Q: The target is ubiquitinyl hydrolase 1 from Triticum: MFIIFLQINLQQGIHNTNEINKKFEHKNRLDKKDLVMLPVLDCDNVNNREGGRHYWVFNINLRDGRFEVLDSNRKLEDVDLMDTASTIVGAVCQLWRKHYPKQSIEHFQIIDIDVPKQISK

The starting nanobody is: DVQLVESGGGLVQAGGSLRLSCAASGFTFSNYDMYWGRQAPGKGREWVSGILSIGYIKAYASSVKGRFTISRDNAKNTLYLQMNNLKPEDTALYYCARLDTGYPPIRYWGQGTQVTVSS

Modelled complex:
């Protein structure tokens, strides 16, 4: 398993693009992993103190050949979650073409994975 | 002048099938991610299925997976939704949308086509 943290705001895009590009470099051999996990900090609006931050997980599941979305509050029926996931898939596929051209992931489907709701106090 | 025109809706009995079409114009269709959404009366909008411009990457809402198939024909600037084994809960206005992944993302959508599934 390989972990790449991702920060995104749909108004401004992916905030840490340079860090992510370095993590995709061929020396890290992402093409040899079973799972590349991208914990996502989803920032609605940098000027909205209440819009806040929501953590969810995006996986590149190389073993099963799929992109996975794991959100405790939302499913892919949520348009904003799907918009964010599509943005991430686009960026991931461009980086994958650049660093791992011999192993395509462009045939993967995007699925949501059931995550137990966390009750936190 | 982005235009999306849906067609293929109608009245169908439960268990039936429909094929929706979305004719796109005013932009380079092959460059954009496209999706189908739906809105039932008195309910919020929900995303149904999407197909990305890159590769054959598709996604489905869990409620339609295995029953609906999204496809696109870039030569005809047309998006499709094949809907099989329709259920009364699939009754909704169906609309196609172009997702502009700029910042902020902008959704362009059509007027929709009504699908009504009788029990």
């Amino acid at each position: 398993m390989f972990i790449i943290f991702l920060q995104i705001n749909l108004q401004q895009g992916i905030h840490n693009t340079n860090e992510i590009n370095k993590k995709f470099e061929h020396k890290n051999r992402l093409d040899k992993k079973d799972l590349v996990m991208l914990p996502v900090l989803d920032c609605d609006n940098v000027n909205n103190r209440e819009g806040g931050r929501h953590y969810w997980v995006f996986n590149i599941n190389l073993r099963d050949g799929r992109f996975e979305v794991l959100d405790s509050n939302r499913k892919l029926e949520d348009v904003d979650l799907m918009d964010t996931a599509s943005t991430i898939v686009g960026a991931v596929c461009q980086l994958w073409r650049k660093h791992y051209p011999k192993q395509s992931i462009e045939h993967f489907q995007i699925i949501d994975i059931d995550v137990p709701k966390q009750i936190s106090k | 002048d982005v235009q999306l025109v849906e067609s293929g809706g109608g009245l169908v009995q439960a268990g039936g099938s429909l094929r929706l079409s979305c004719a796109a114009s005013g932009f380079t269709f092959s460059n954009y991610d496209m999706y189908w959404g739906r809105q039932a009366p008195g309910k919020g909008r929900e995303w149904v299925s999407g197909i990305l411009s890159i590769g054959y990457i598709k996604a489905y809402a869990s409620s339609v997976k295995g029953r609906f198939t999204i496809s696109r024909d870039n030569a005809k600037n047309t998006l499709y939704l094949q809907m099989n084994n329709l259920k009364p809960e699939d009754t909704a206005l169906y609309y196609c949308a172009r997702l502009d992944t700029g910042y902020p993302p902008i959704r362009y959508w059509g007027q929709g086509t009504q699908v009504t599934v009788s029990s």

A: Every structure and binding outcome here is predicted, not measured.

Q: Numbering each chain sequentially, the binder's Tyr56 in CDR2 grazes target Glu106, and its Tyr103 in CDR3 rests against target Gln11, Gln12 and Gly13. Should I prioritize tyrosine 56 to glycine with tyrosine 103 to phenylalanine?

A: No, predicted binding falls. No reliable pose emerges, though glycine may make CDR2 too flexible.

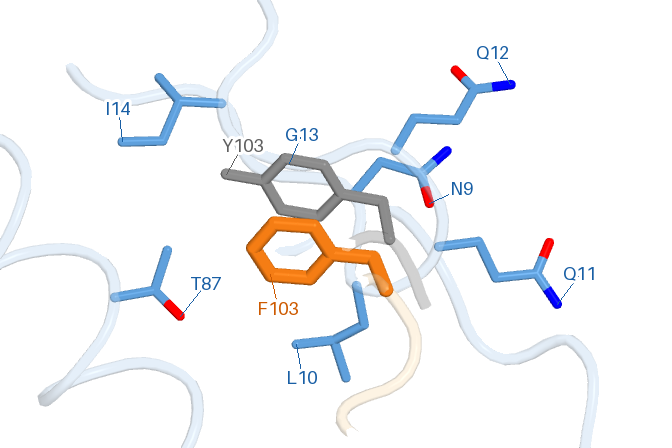
Tyrosine 103 to phenylalanine, old side chain gray and new orange, with target Gln11, Gln12 and Gly13 in blue. Throughout, dashed lines are the polar contacts of just the one model drawn; the text goes by what most predictions agree on, which may be fewer bonds.

Q: Binder Ile54 in CDR2 contacts target Cys93 and Glu106, while Leu99 in CDR3 meets target Asp83. With isoleucine 54 to leucine and leucine 99 to proline, is binding stronger or weaker?

A: Weaker, in the prediction. The new contacts are uncertain, but proline could distort the base of CDR3.

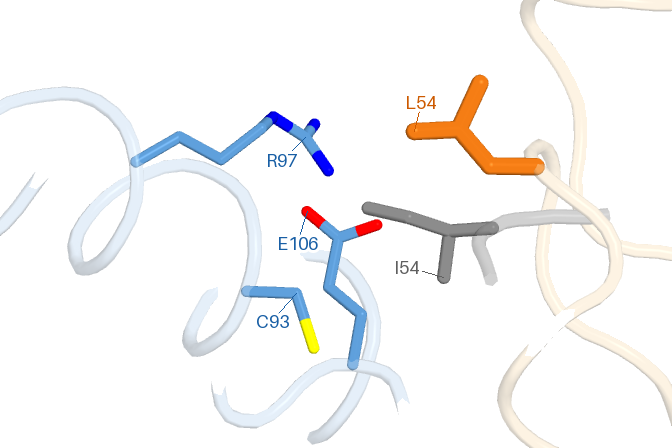
Isoleucine 54 to leucine, near target Cys93, Arg97 and Glu106.

Q: Binder Gly55 lightly touches target Glu106. Would you expect glycine 55 to valine, with isoleucine 54 to tyrosine, to destabilise the complex?

A: Yes, it is predicted to be less stable, with no dependable pose. Two bulkier neighbours may crowd this turn of CDR2.

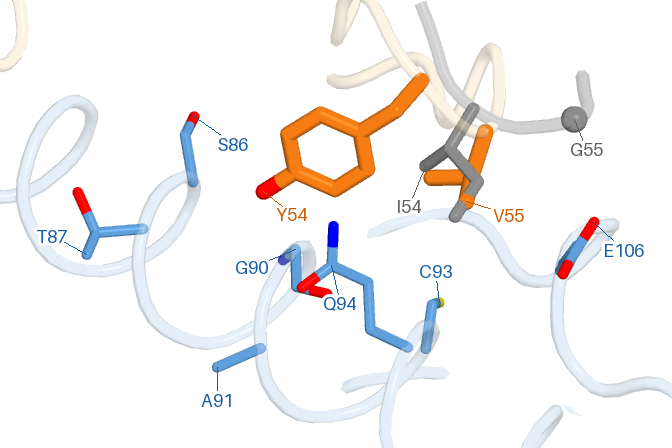
Isoleucine 54 to tyrosine and glycine 55 to valine, near target Gly90, Cys93 and Glu106.

Q: Binder Lys58 in CDR2 shares a backbone hydrogen bond with target Ile110. Is lysine 58 to threonine with tyrosine 103 to arginine an upgrade or a downgrade?

A: A predicted upgrade, and it becomes the parent sequence. Thr58 keeps the bond, Arg103 contacts target Gln11, and binder Leu52 gains target Ser86. Binder Glu46 also stops pressing against the like-charged target Glu77. Threonine may favor an extended backbone, but neither mutation is tested alone.

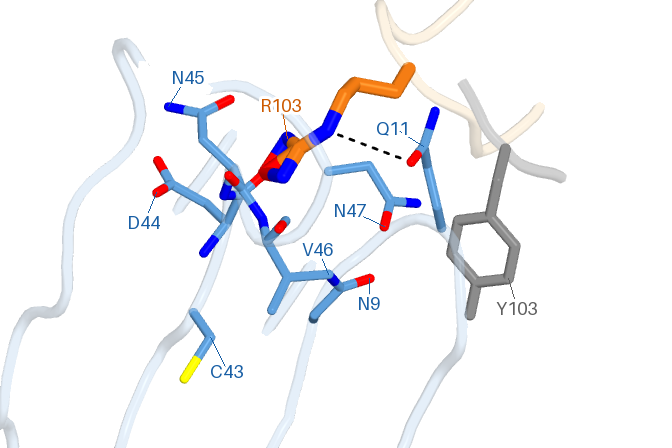
Tyrosine 103 to arginine, with the old binder overlaid on the new pose, near target Gln11 and Asp44.

Q: Ile54 now also contacts target Gly90. Binder Arg107 in CDR3 meets target Val79 and forms salt bridges with Asp80 and Asp83. Is isoleucine 54 to asparagine with arginine 107 to histidine predicted to bind better?

A: No, far worse, with no trustworthy pose. Polar asparagine may be poorly suited to the nonpolar patch around target Cys93.

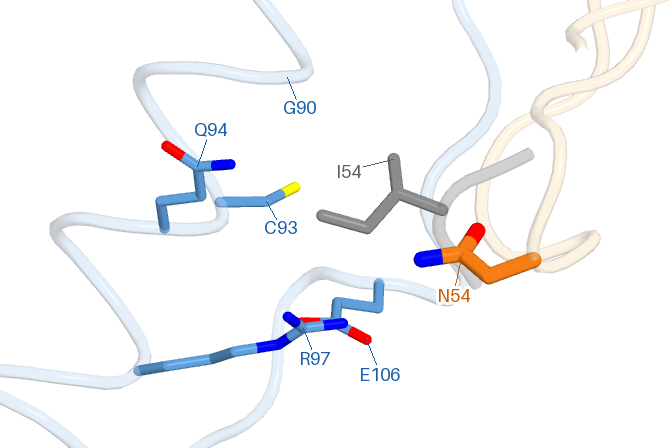
Isoleucine 54 to asparagine, overlaid on the parent pose near target Gly90, Cys93 and Glu106.

Q: Binder Ile57 in CDR2 nestles among target Phe67, Val89, Glu106 and Ile110, while Leu99 now only brushes target Asp83. Should I prioritize isoleucine 57 to leucine with leucine 99 to phenylalanine?

A: No, predicted binding falls sharply, and the pose is uncertain. Both positions stay hydrophobic, so shape or bulk is the likelier problem.

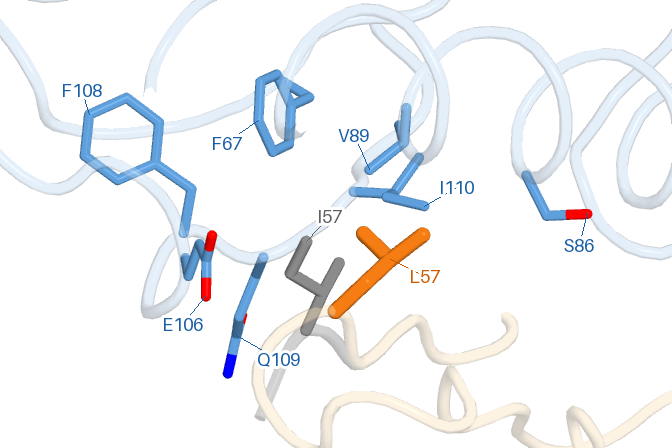
Isoleucine 57 to leucine, overlaid on the parent pose near target Phe67, Val89 and Ile110.

Q: Arginine 103 to threonine and arginine 107 to isoleucine replace the side chains reaching target Gln11 and the two aspartates. Stronger or weaker?

A: Much weaker, as modelled. Losing both positive charges near an acidic surface may hurt, but there is no reliable pose to confirm that.

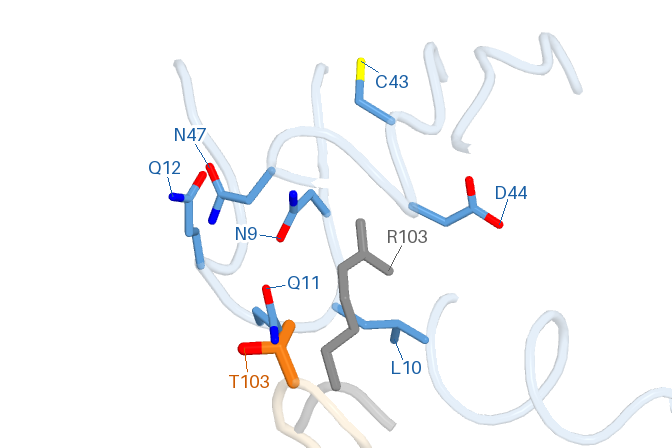
Arginine 103 to threonine, overlaid on the parent pose near target Gln11 and Asp44.

Q: Binder Leu52 in CDR2 lies against target Ser86, Val89 and Ile110, and Tyr56 now bonds backbone to backbone with target Glu106. Would leucine 52 to tyrosine with tyrosine 56 to histidine destabilise the complex?

A: Yes, severe destabilisation is expected. The mutant has no convincing placement, and tyrosine may be too large for leucine's space.

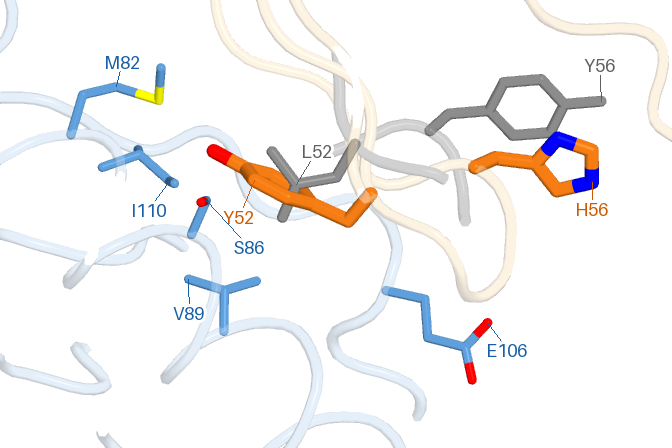
Leucine 52 to tyrosine and tyrosine 56 to histidine, near target Ser86, Val89 and Glu106.

Q: In CDR3, Pro105 skims target Asp83 and Arg103 contacts target Gln11. Is arginine 103 to alanine with proline 105 to serine an upgrade or a downgrade?

A: A predicted downgrade. The contacts are unresolved, though losing proline's rigidity could loosen the loop.

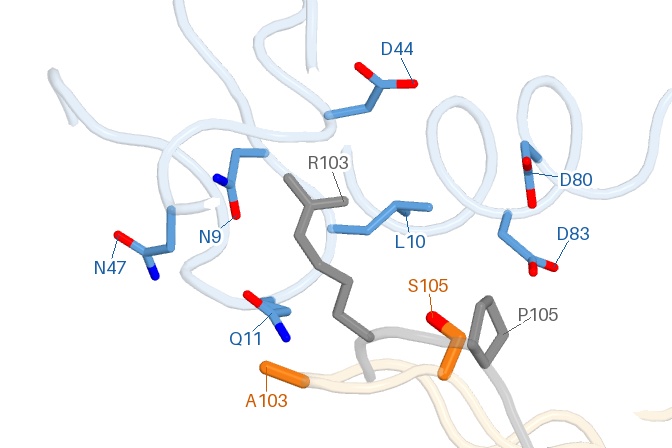
Arginine 103 to alanine and proline 105 to serine, overlaid on the parent pose near target Gln11 and Asp83.

Q: Take isoleucine 54 to valine, beside target Gly90, Cys93 and Glu106, with leucine 99 to valine, at the edge of target Asp83. Is this mutant predicted to be the better binder?

A: Yes, far better, making it the parent sequence. Val54 retains target Cys93 and Glu106, Val99 has no steady target contact, and the binder's framework Trp47 picks up target Val79. Smaller hydrophobic residues may let the binder seat better, though the contacts hardly explain so large a gain.

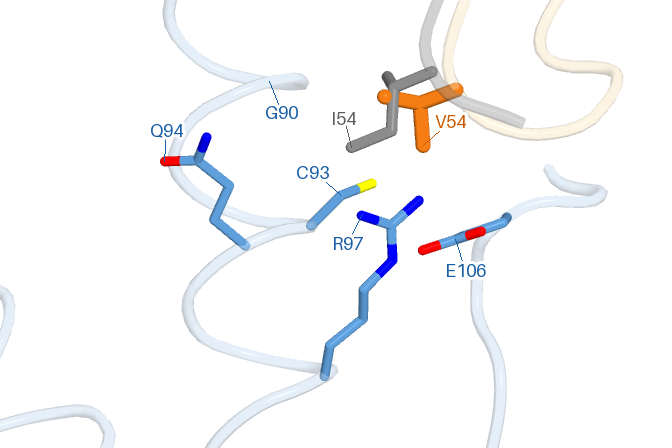
Isoleucine 54 to valine, near target Gly90, Cys93 and Glu106.

Q: Binder Tyr56 still bonds to target Glu106, and Arg107 pairs with target Asp83. Should I prioritize tyrosine 56 to asparagine with arginine 107 to leucine?

A: Yes, predicted binding rises, and this becomes the parent sequence. Asn56 keeps the backbone bond, while Leu107 gives up the salt bridge and just grazes target Val79. Target Asp83 trades a hydrogen bond with binder Tyr35 for one with binder Gly102's backbone. Tyr35 gains packing against target Val79, as does binder Ala59 against target Ile110, which may outweigh the losses.

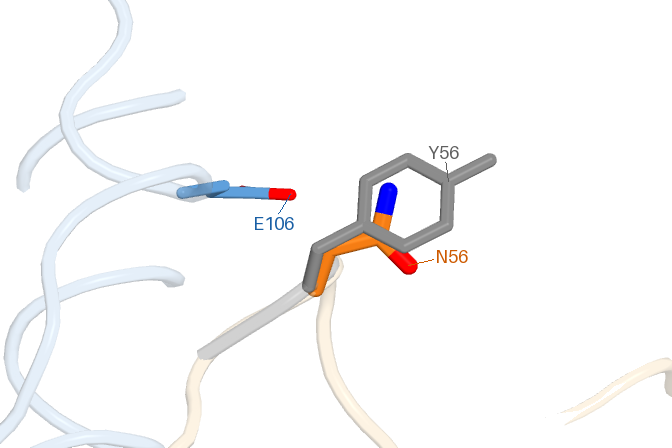
Tyrosine 56 to asparagine, beside target Glu106.

Q: What about leucine 52 to glutamine, against target Ser86, Val89 and Ile110, with asparagine 56 to valine at that backbone bond to Glu106? Stronger or weaker?

A: Far weaker by prediction, with no settled pose. Glutamine may bury a polar group, and valine may strain the turn.

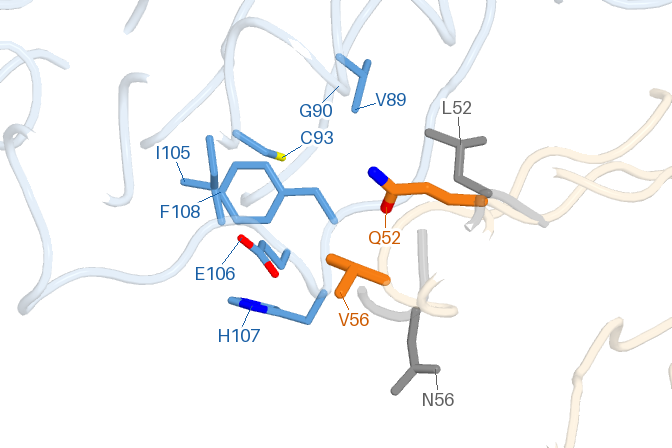
Leucine 52 to glutamine and asparagine 56 to valine, overlaid on the parent pose near target Val89 and Glu106.

Q: Binder Thr58 bonds to target Ile110, and Arg103 now only skirts target Gln11, Asp42 and Thr84. Would threonine 58 to isoleucine with arginine 103 to tyrosine destabilise the complex?

A: Yes, predicted stability drops. Ile58 keeps the backbone bond and adds target Gln109, while Tyr103 meets target Leu10 and Gln11. These contacts don't explain the loss.

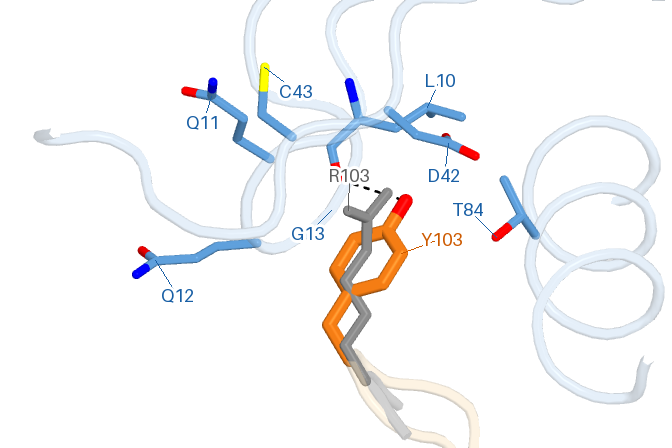
Arginine 103 to tyrosine, near target Leu10, Gln11 and Asp42.

Q: Binder Ile57 contacts target Phe67, Val89, Glu106 and Ile110, and Thr101 in CDR3 leans on target Asp83. Is isoleucine 57 to methionine with threonine 101 to lysine an upgrade or a downgrade?

A: Neither; it is a predicted sideways move, so the parent sequence stays. Met57 swaps target Ile110 for Cys93. Lys101 forms a salt bridge with target Asp83 and hydrogen bonds to Ser86 and Thr87. However, binder Asn56 loses its backbone bond and binder Asp33 approaches the like-charged Asp83, perhaps cancelling the gains.

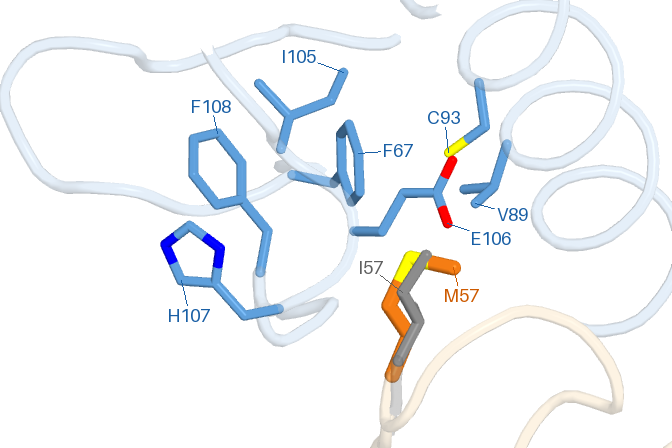
Isoleucine 57 to methionine, near target Phe67, Val89 and Cys93.

Q: Binder Pro105 now sits against target Val79, Asp80 and Asp83, and Leu52 still covers target Val89. Is leucine 52 to lysine with proline 105 to leucine predicted to bind better?

A: No, far worse, and its placement is unclear. A buried charge or a reshaped CDR3 could be responsible.

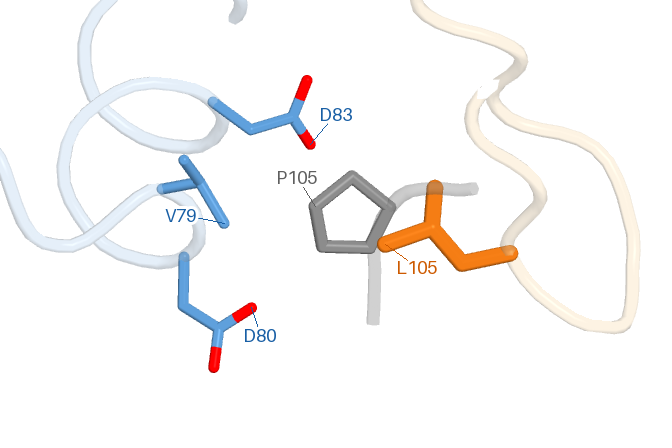
Proline 105 to leucine, overlaid on the parent pose near target Val79, Asp80 and Asp83.

Q: Binder Asp33 in CDR1 brushes target Ser86, and Gly102's backbone in CDR3 bonds to target Asp83. Should I prioritize aspartate 33 to leucine with glycine 102 to leucine?

A: No, predicted binding falls steeply. Both leucines make only glancing contacts, the bond disappears, and binder Trp47 loses target Val79. Glycine may allow a loop shape that leucine cannot adopt.

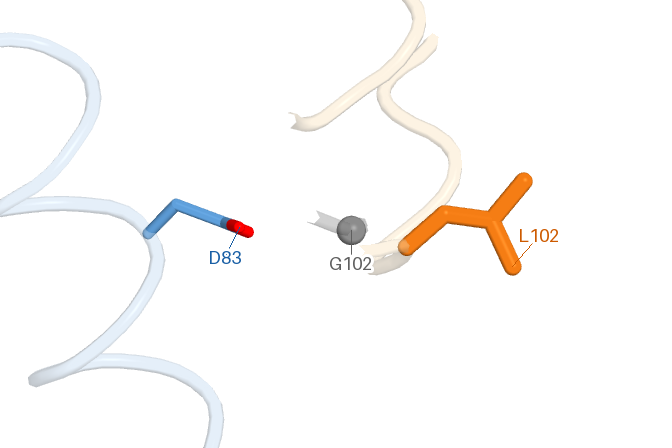
Glycine 102 to leucine, beside target Asp83.

Q: Consider leucine 52 to aspartate, facing target Val89 and Ile110, with glycine 55 to lysine, bordering target Glu106. Stronger or weaker?

A: Much weaker binding is predicted, without a credible pose. Burying aspartate against hydrophobic residues is probably costly, and lysine may disturb the turn.

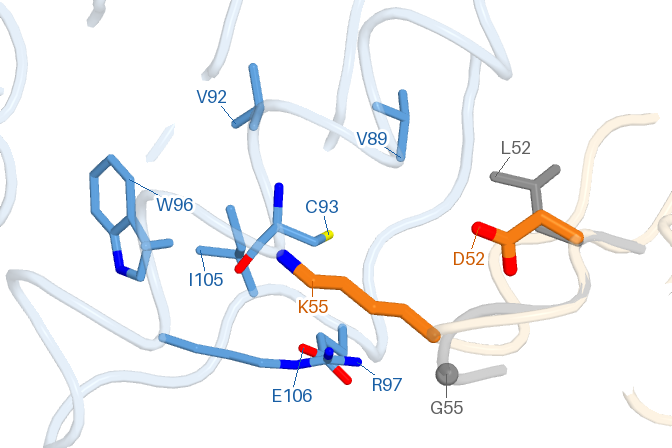
Leucine 52 to aspartate and glycine 55 to lysine, overlaid on the parent pose near target Val89, Cys93 and Glu106.

Q: Which design ranks best overall?

A: The one carrying Val54, Asn56, Thr58, Val99, Arg103 and Leu107, predicted to bind far better than the start: DVQLVESGGGLVQAGGSLRLSCAASGFTFSNYDMYWGRQAPGKGREWVSGILSVGNITAYASSVKGRFTISRDNAKNTLYLQMNNLKPEDTALYYCARVDTGRPPILYWGQGTQVTVSS

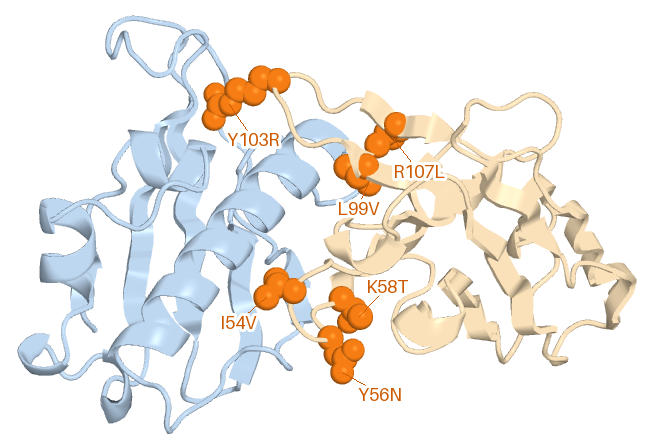
The final complex, target pale blue and binder pale orange, with side chains that differ from the start as orange spheres.

Q: What does this target want from a binder?

A: The predictions favor compact hydrophobic side chains in CDR2: Leu52 against target Val89 and Ile110, Val54 on target Cys93, and Ile57 reaching target Phe67, where methionine also seems tolerated. Binder Asn56 and Thr58 supply backbone bonds to target Glu106 and Ile110, while the binder's aromatic Tyr35 and Trp47 cover target Val79 and Met82.

In CDR3, they favor a small Val99, with Thr101, Gly102 and Pro105 fitted around target Asp83. Arginine is preferred at 103 despite little contact, and a salt bridge from 107 is dispensable.

They disfavor polar, charged or aromatic residues at binder position 52, bulky or polar ones at 54, and replacing Gly55, Gly102 or Pro105. Because the mutations come in pairs, each single-position preference remains an inference.